The binder covers a mostly helical surface of a bacterial restriction system protein, the Mrr-like N-terminal domain-containing protein, where exposed aromatic rings lie among charged and polar side chains.

Target sequence: MTRYDLPDILYKAIKDMGGQTNIIDVCKYVWEKYKTDLQHSGDLFYSWQYDIRWAATELRKSGRMKAAEISPRGIWEIV

Starting minibinder, 92 residues: EEEEEEELPLFENEALLIAYQLLLMELFEALKDQGVSEEDVIRIAVEVFRRLKGTILKGLSEQDERFIKKFAVKMAKRMYAEEDDEEEFEEQ

Backbone model:
């Protein structure tokens, strides 16, 4: 698994939580679902929570996630 | 019968480790915004871990401790190397 897998994983995580969620719950969800894969992914094992923030930026750039200014602080919402 | 602390899953306390990693990332961002050097951020992270090891981080396996120490170094380096010209620039 690489950081480039994270945008779709993030989108699905938020969708599974009803279309909006906070950052902590996203990280818990991703860890619960993908911890084995993350443990075998080299440096991503250490950086994936930071790379999830990059993935959110990617989703915003592609119009799949609401801009940070629209959402409450600490809340991530898909479009 | 007891404690093979070595085999506690890497995350015996998964919620704690996830929250601590998020805390460190917020701390590093705040320190970076105030002009603290990368070296000092790492030194602060080591000291914070050492202080918390006897309290809220008590009971971490040696493997979890090695993970958190390596995480702190890697993350500080990653965040201080992140200008807008190297890591996400490729995307567009």
């Amino acid at each position: 698994m690489t950081r480039y897998d994270l945008p779709d994983i993030l989108y699905k995580a938020i969708k599974d939580m009803g279309g909006q969620t906070n950052i902590i719950d996203v990280c818990k969800y991703v860890w619960e679902k993908y911890k084995t894969d993350l443990q075998h992914s080299g440096d991503l094992f250490y950086s994936w929570q930071y790379d999830i923030r990059w993935a959110a930026t990617e989703l915003r750039k592609s119009g799949r996630m609401k801009a940070a200014e629209i959402s409450p602080r600490g809340i991530w919402e898909i479009v | 019968e007891e404690e093979e602390e070595e085999e506690l899953p890497l995350f015996e306390n998964e919620a704690l480790l996830i929250a601590y990693q998020l805390l460190l990332m917020e701390l590093f961002e705040a320190l970076k915004d105030q002009g603290v050097s990368e070296e000092d951020v790492i030194r602060i992270a080591v000291e914070v871990f050492r202080r918390l090891k006897g309290t809220i981080l008590k009971g971490l396996s040696e493997q979890d401790e090695r993970f958190i120490k390596k995480f702190a170094v890697k993350m500080a380096k990653r965040m201080y190397a992140e200008e807008d010209d190297e890591e996400e620039f490729e995307e567009q």

Every structure and outcome here is a computational prediction, and none comes from an experiment. Each round edits the incumbent, the best design so far, and only edits that improve on it are carried forward. Edited residues always belong to the binder, and the partners they touch belong to the target.

## Round 1

Q: Q21, in helix 1, rests against target Q49, while loop residue E91 has no steady partner. Tighter or looser binding after Q21D+E91R?

A: Looser, by prediction. The variant cannot be placed reliably on the target, so no contacts are available to explain why.

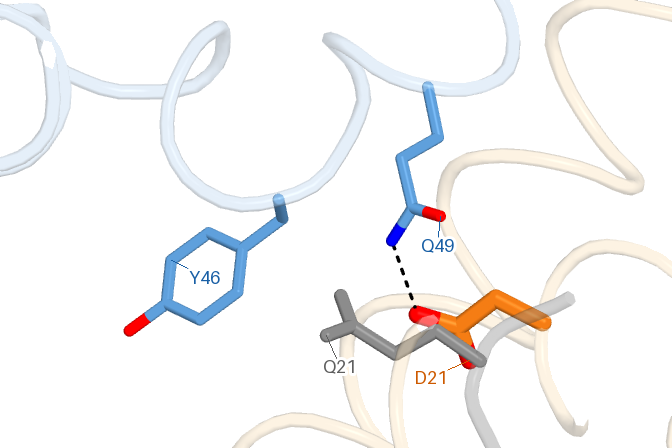
Q21D beside Y46 and Q49, with the old side chain gray, the new one orange and target residues blue. The close-ups each come from a single predicted structure, whose polar contacts are dashed; some don't hold up in repeat predictions, and the text doesn't count them.

## Round 2

Q: In helix 3, K70 and F71 lean on Y46. Loop residue E82 grazes Y50, and D85 has no lasting contact. How does K70R+F71M+E82D+D85M affect the thermodynamic favourability of binding?

A: It goes up in the model, making this the incumbent. The binder shifts, with R70 and M71 still on Y46. D82 forms a salt bridge with R3 and a hydrogen bond with Y50, while M85 lies against Y50, R53 and W54. This new loop anchorage plausibly helps, though no edit is tested alone.

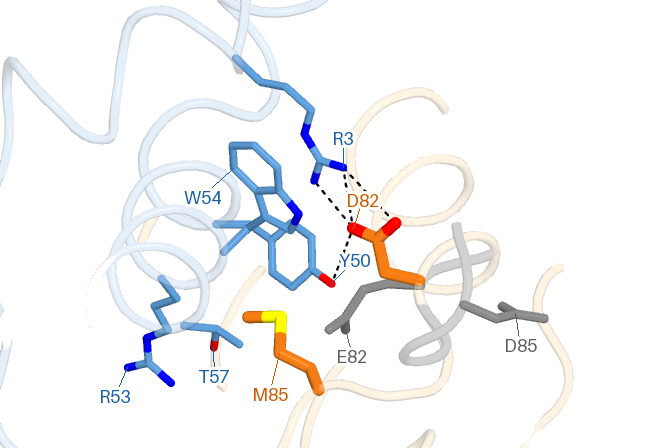
D85M and E82D near target R3, Y50, R53, W54 and T57, with the old binder overlaid on the new pose.

## Round 3

Q: In helix 3, F67 covers F45 and Y46, while R78 touches R3 and Y50 and pairs with D51. Does F67L+R78M weaken or strengthen the association?

A: Weakens it, as computed. L67 reaches only Y46, and M78 touches S47 and Y50 but cannot form a salt bridge. Either loss could matter.

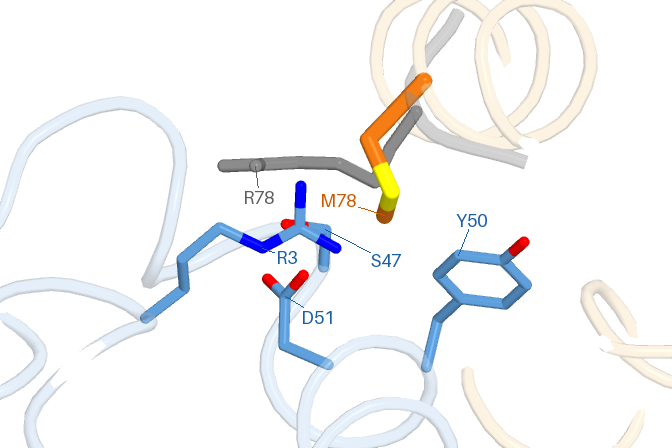
R78M among target R3, S47, Y50 and D51.

## Round 4

Q: Neither loop residue E6 nor helix 3's E65 holds the target. Would E6G+E65Q bind any differently from the incumbent?

A: Yes, more weakly, by prediction. Neither replacement finds a partner, but the binder shifts and its I18 leaves W31 and W48 for C27. The effect appears indirect.

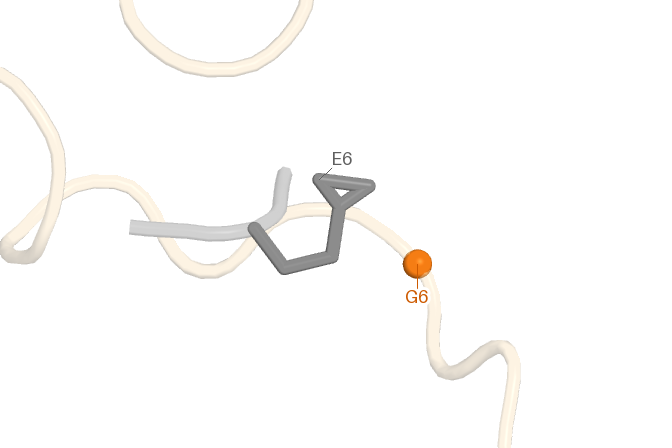
E6G in overlaid poses, with no target residue close enough to draw.

## Round 5

Q: F11 touches Q39, L17 has no steady contact, M75 meets S47 and Y50, and M85 spans Y50, R53 and W54. Tighter or looser after F11L+L17N+M75I+M85Q?

A: Looser in the model. I75 keeps both partners, but L11, N17 and Q85 hold nothing, and in the shifted pose binder E14 loses its bonds to W31 and K35. Reduced hydrophobic packing by the loops may contribute.

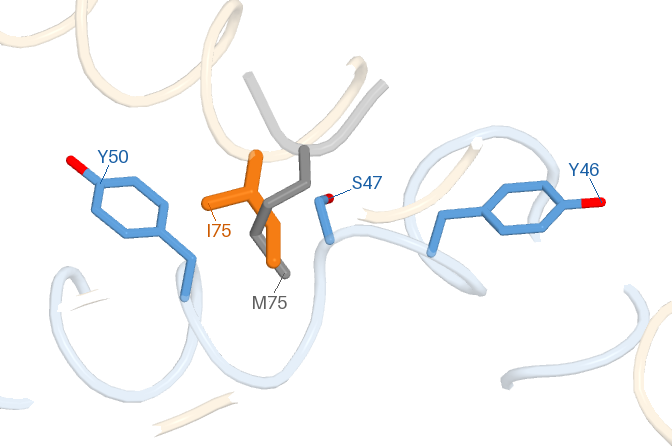
M75I beside target Y46, S47 and Y50.

## Round 6

Q: I18, in helix 1, nestles against W31 and W48, its backbone bonded to Q49. Loop residue F89 rests on R53. What does I18V+F89Y do to the favourability of binding?

A: It is predicted to fall sharply. The binder moves, V18 meets I24 and C27 instead, and Y89 only brushes K61. Valine may be too short for the tryptophans, though F89Y could share the blame.

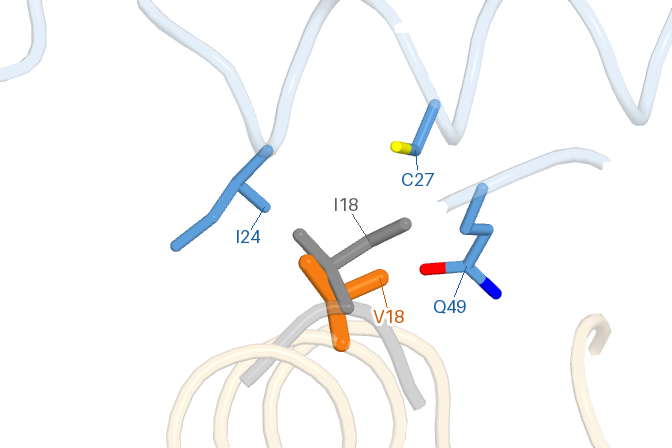
I18V in overlaid poses, with target I24, C27 and Q49.

## Round 7

Q: M25, in helix 1, lies on Y50 and R53. Loop residue E88 pairs with R60 and hydrogen-bonds to W76. Does M25Q+E88P weaken or strengthen the association?

A: Weakens it greatly, as modelled, and no dependable pose emerges. Glutamine brings polarity to a packing site, while proline removes a charge and restricts the backbone, so either could be costly.

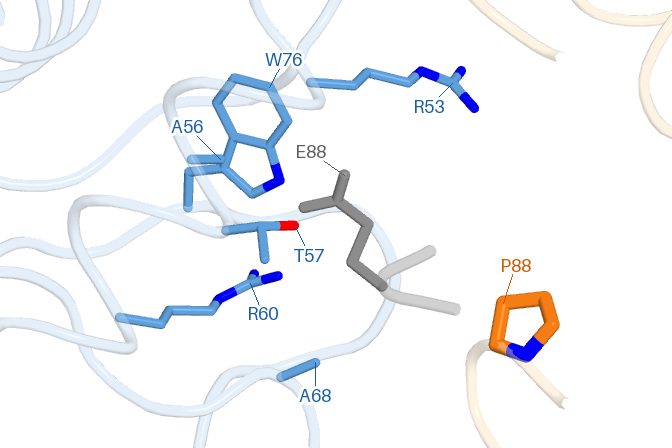
E88P overlaid on the earlier pose, near target R53, R60 and W76.

## Round 8

Q: L22 skims I24 and Q49, R70 touches Y46, D82 holds R3 and Y50, and F89 meets R53. Would L22I+R70S+D82E+F89Y bind any differently?

A: Yes, far more weakly, by prediction. With four edits and no trustworthy placement, the cause stays open. Even D82E is suspect, since it keeps the charge but changes its reach.

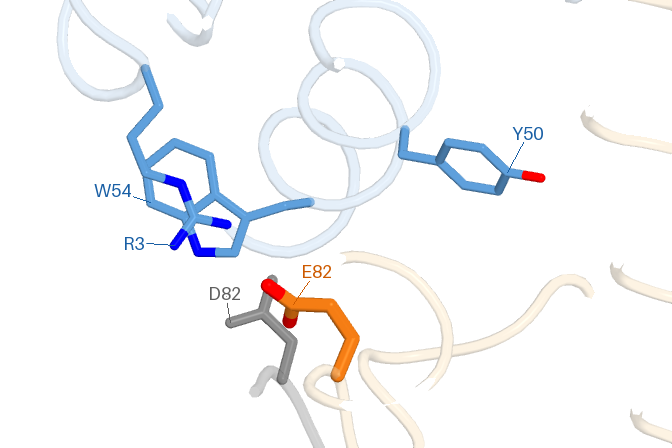
D82E beside target R3, Y50 and W54.

## Round 9

Q: In the binder's tail, E87 grazes A68 and E91 forms a salt bridge with R73. Tighter or looser after E87V+E91A?

A: Looser, as computed. Neither new residue engages the target, and binder Q21 loses a hydrogen bond to the Q49 backbone. The missing salt bridge may be only part of the cause.

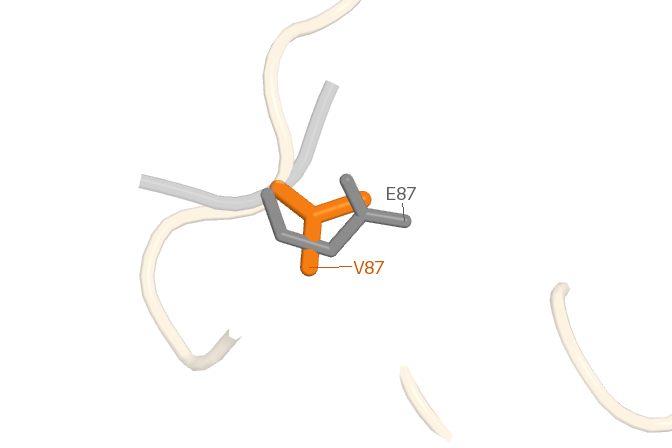
E87V, with no target residue near enough to show.

## Round 10

Q: K74, in helix 3, touches Y46 and pairs with D43, while M85 spans Y50, R53 and W54. How does K74M+M85F affect the favourability of binding?

A: It goes down in the model. M74 keeps the packing without the salt bridge, and F85 trades R53 for T57. The lost charge or the rigid ring might be responsible.

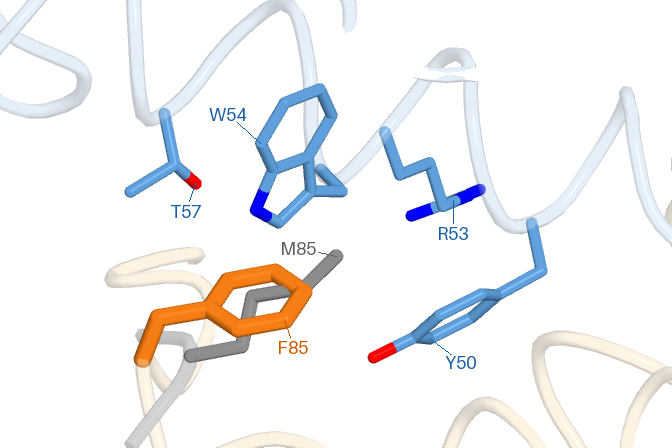
M85F among target Y50, R53, W54 and T57.

## Round 11

Q: M25 sits against Y50 and R53, and M71 against Y46. Does M25E+M71W weaken or strengthen the association?

A: Weakens it severely, by prediction, leaving the pose uncertain. Partly burying a carboxylate at 25 or crowding Y46 with tryptophan could explain it.

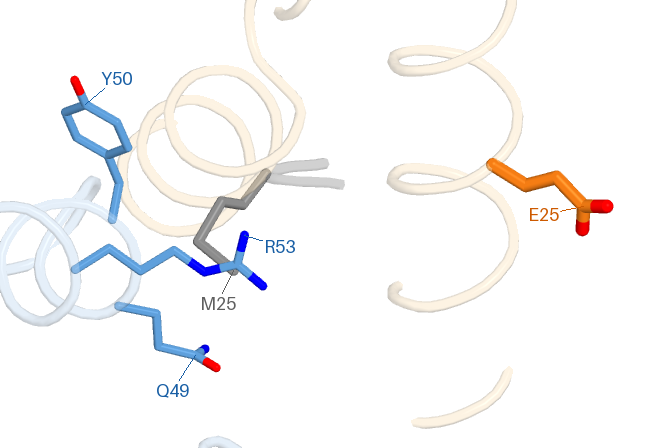
M25E overlaid on the earlier pose, with target Q49, Y50 and R53.

## Round 12

Q: E29, in helix 1, forms a salt bridge with R53, which F89 also touches. Would E29L+F89I bind any differently?

A: Yes, more strongly in the model, and it becomes the incumbent. L29 settles against Y50 and R53, while I89 has no regular partner. Covering the tyrosine may be worth more than the salt bridge it replaces.

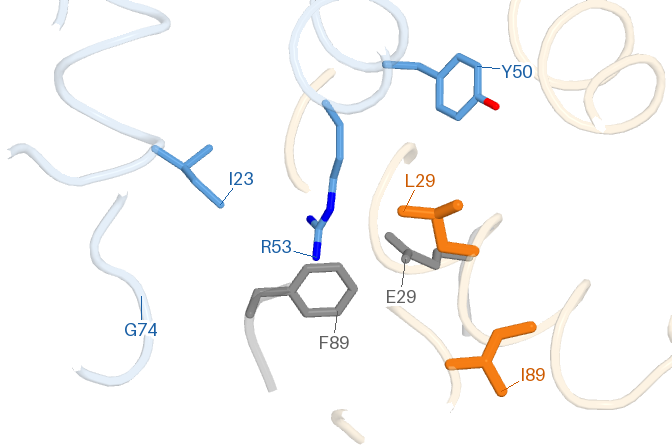
E29L and F89I with target I23, Y50, R53 and G74.

## Round 13

Q: Loop residue P9 brushes Q39 and F45, and M25 now rests on Q49 and Y50. Tighter or looser after P9I+M25V?

A: Tighter, as computed, so both edits stay. I9 has no steady contact here, V25 touches Q49, Y50 and R53, and binder Q21 gains hydrogen bonds to the backbone of F45 and W48. A compact hydrophobic residue may seat helix 1 better.

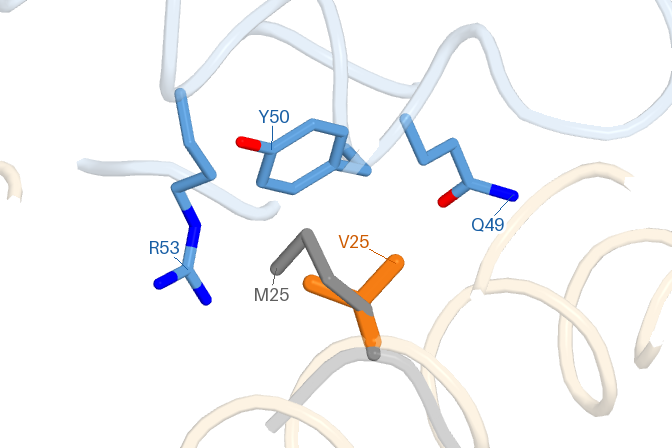
M25V beside target Q49, Y50 and R53.

## Round 14

Q: L22, in helix 1, only skims I24 and Q49, and A72, in helix 3, has no target partner. How does L22A+A72V affect the favourability of binding?

A: It is predicted to rise, giving a new incumbent. A22 just grazes Q49 and V72 stays off the interface, yet binder L8 gains H40 and I9 hydrogen-bonds to Q39 through its backbone. The benefit seems indirect.

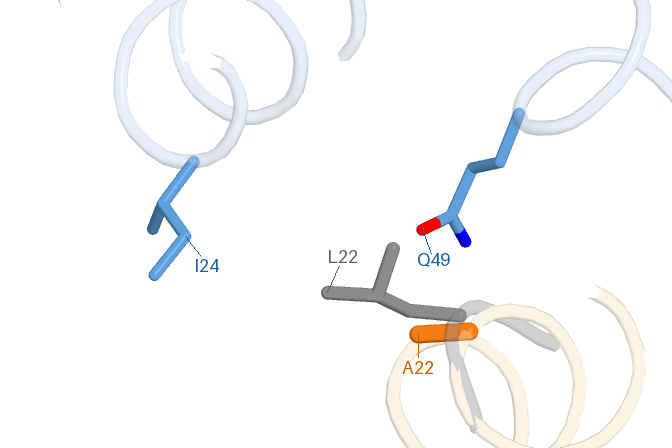
L22A beside target I24 and Q49.

## Round 15

Q: E14 bonds to W31 and K35, and Q21 to the backbone of F45, Y46, W48 and Q49. A22 grazes Q49, and R78 pairs with D51. Does E14F+Q21Y+A22N+R78Y weaken or strengthen the association?

A: Weakens it greatly, as modelled. F14 still touches W31, N22 hydrogen-bonds to Q49 and R53, and Y78 to R3 and D51. But both salt bridges vanish, and Y21 bonds only to the backbone of Y46 and S47. These losses probably outweigh the gains.

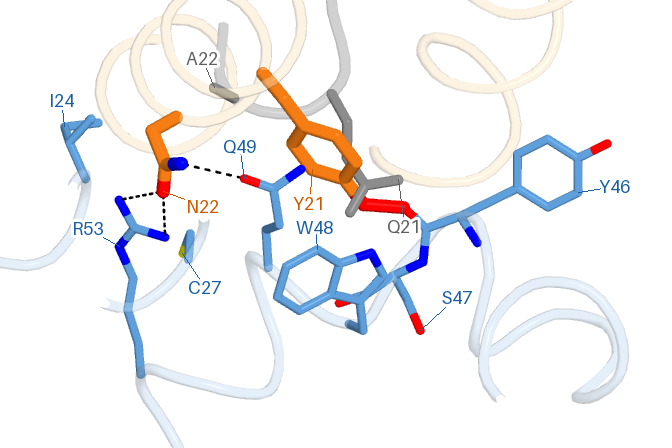
Q21Y and A22N near target I24, Y46, S47, Q49 and R53.

## Round 16

Q: L8 touches Q39 and H40, and F11 sits among W31, K35, Q39 and F45. Q21 grips the target backbone, and M71 meets Y46. Would L8S+F11S+Q21L+M71G bind any differently?

A: Yes, much more weakly, by prediction. The binder shifts, both serines let go, and L21 and G71 scarcely reach Q49 and Y46, respectively. Leucine's side chain cannot hydrogen-bond, which likely compounds the lost packing.

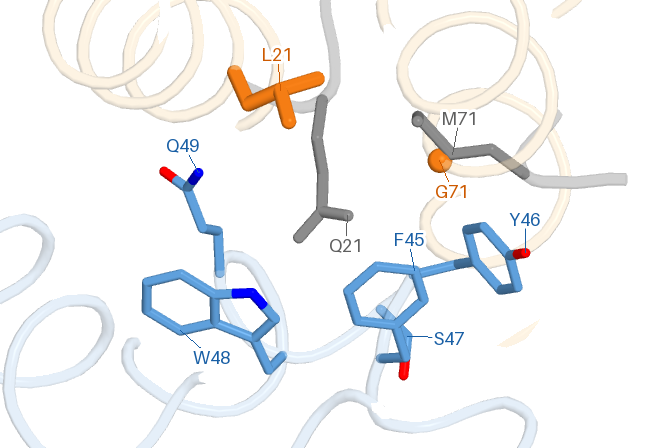
Q21L and M71G with target F45, Y46, S47, W48 and Q49.

## Round 17

Q: E62, in helix 3, has no steady partner, and by now neither does E91. Tighter or looser after E62P+E91A?

A: Looser in the model. Neither replacement engages the target, but binder L8 loses Q39 and H40. Proline may disturb the helix, though the contacts do not establish this.

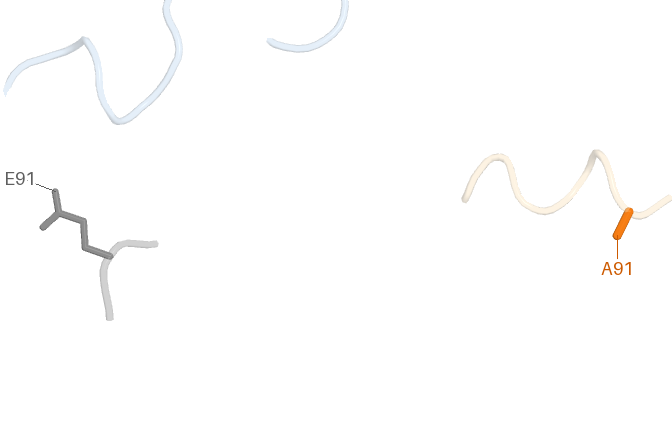
E91A in overlaid poses, with no target residue in drawing range.

## Round 18

Q: L8 lies on Q39 and H40, and I18 on W31, its backbone bonded to Q49. How does L8V+I18L affect the favourability of binding?

A: It is essentially unaffected, as computed, so the incumbent stands. V8 retains H40 and L18 preserves both contacts, suggesting these similar side chains are adequate substitutes.

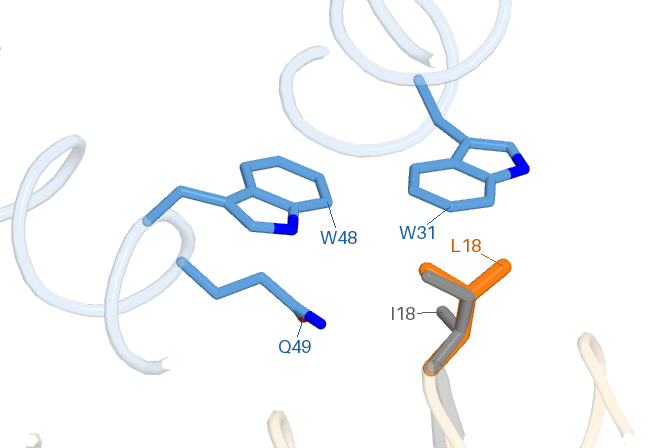
I18L beside target W31, W48 and Q49.

## Round 19

Q: Loop residue L57 has no lasting target contact, while M79, in helix 3, leans on Y50. Does L57M+M79I weaken or strengthen the association?

A: Weakens it, by prediction. I79 still meets Y50 and M57 finds no partner, but binder L8 and I9 lose contacts with Q39. Contacts at the edited sites do not explain this.

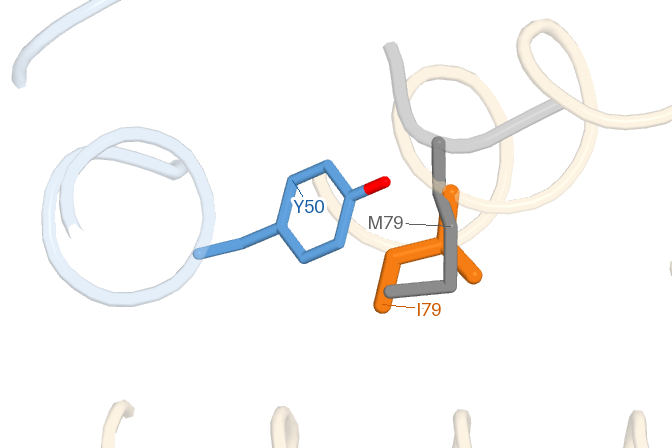
M79I against target Y50.

## What this target wants

The best design is the round 14 incumbent, predicted to bind far better than the start. It carries P9I+L22A+M25V+E29L+K70R+F71M+A72V+E82D+D85M+F89I.

Final sequence: EEEEEEELILFENEALLIAYQALLVELFLALKDQGVSEEDVIRIAVEVFRRLKGTILKGLSEQDERFIKRMVVKMAKRMYADEDMEEEIEEQ

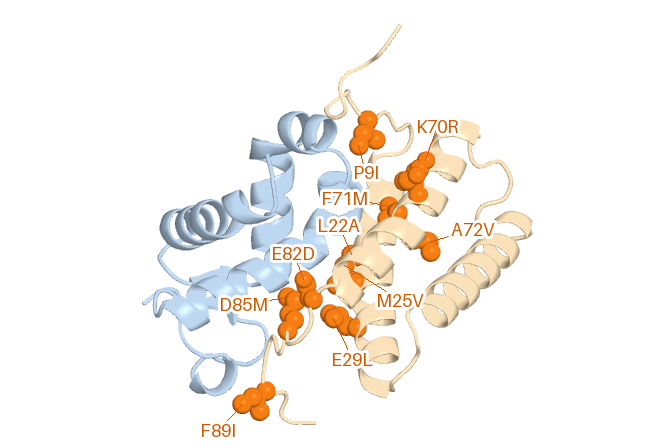
The final complex, target pale blue and binder pale orange, with side chains changed from the start as orange spheres.

The predictions favor nonpolar cover for the target's aromatic rings. Binder V25, L29, M79 and M85 surround target Y50, while I9, F67, M71 and the long side chain of R70 cover Y46. F11 and I18 meet W31, with leucine apparently tolerated at 18. In the first loop, binder L8 and the I9 backbone hold Q39.

Around that packing, they favor well-matched polar groups: glutamine at 21 for the target backbone, acids at 14, 26 and 82 for K35, R53 and R3, and bases at 74 and 78 for D43 and D51.

Because edits always come in groups, the warnings are inferences. The predictions disfavor replacing Q21, putting polar residues at 25, shrinking F11 or I18, exchanging M85 for glutamine or phenylalanine, and removing the charges at 14, 74 or 78.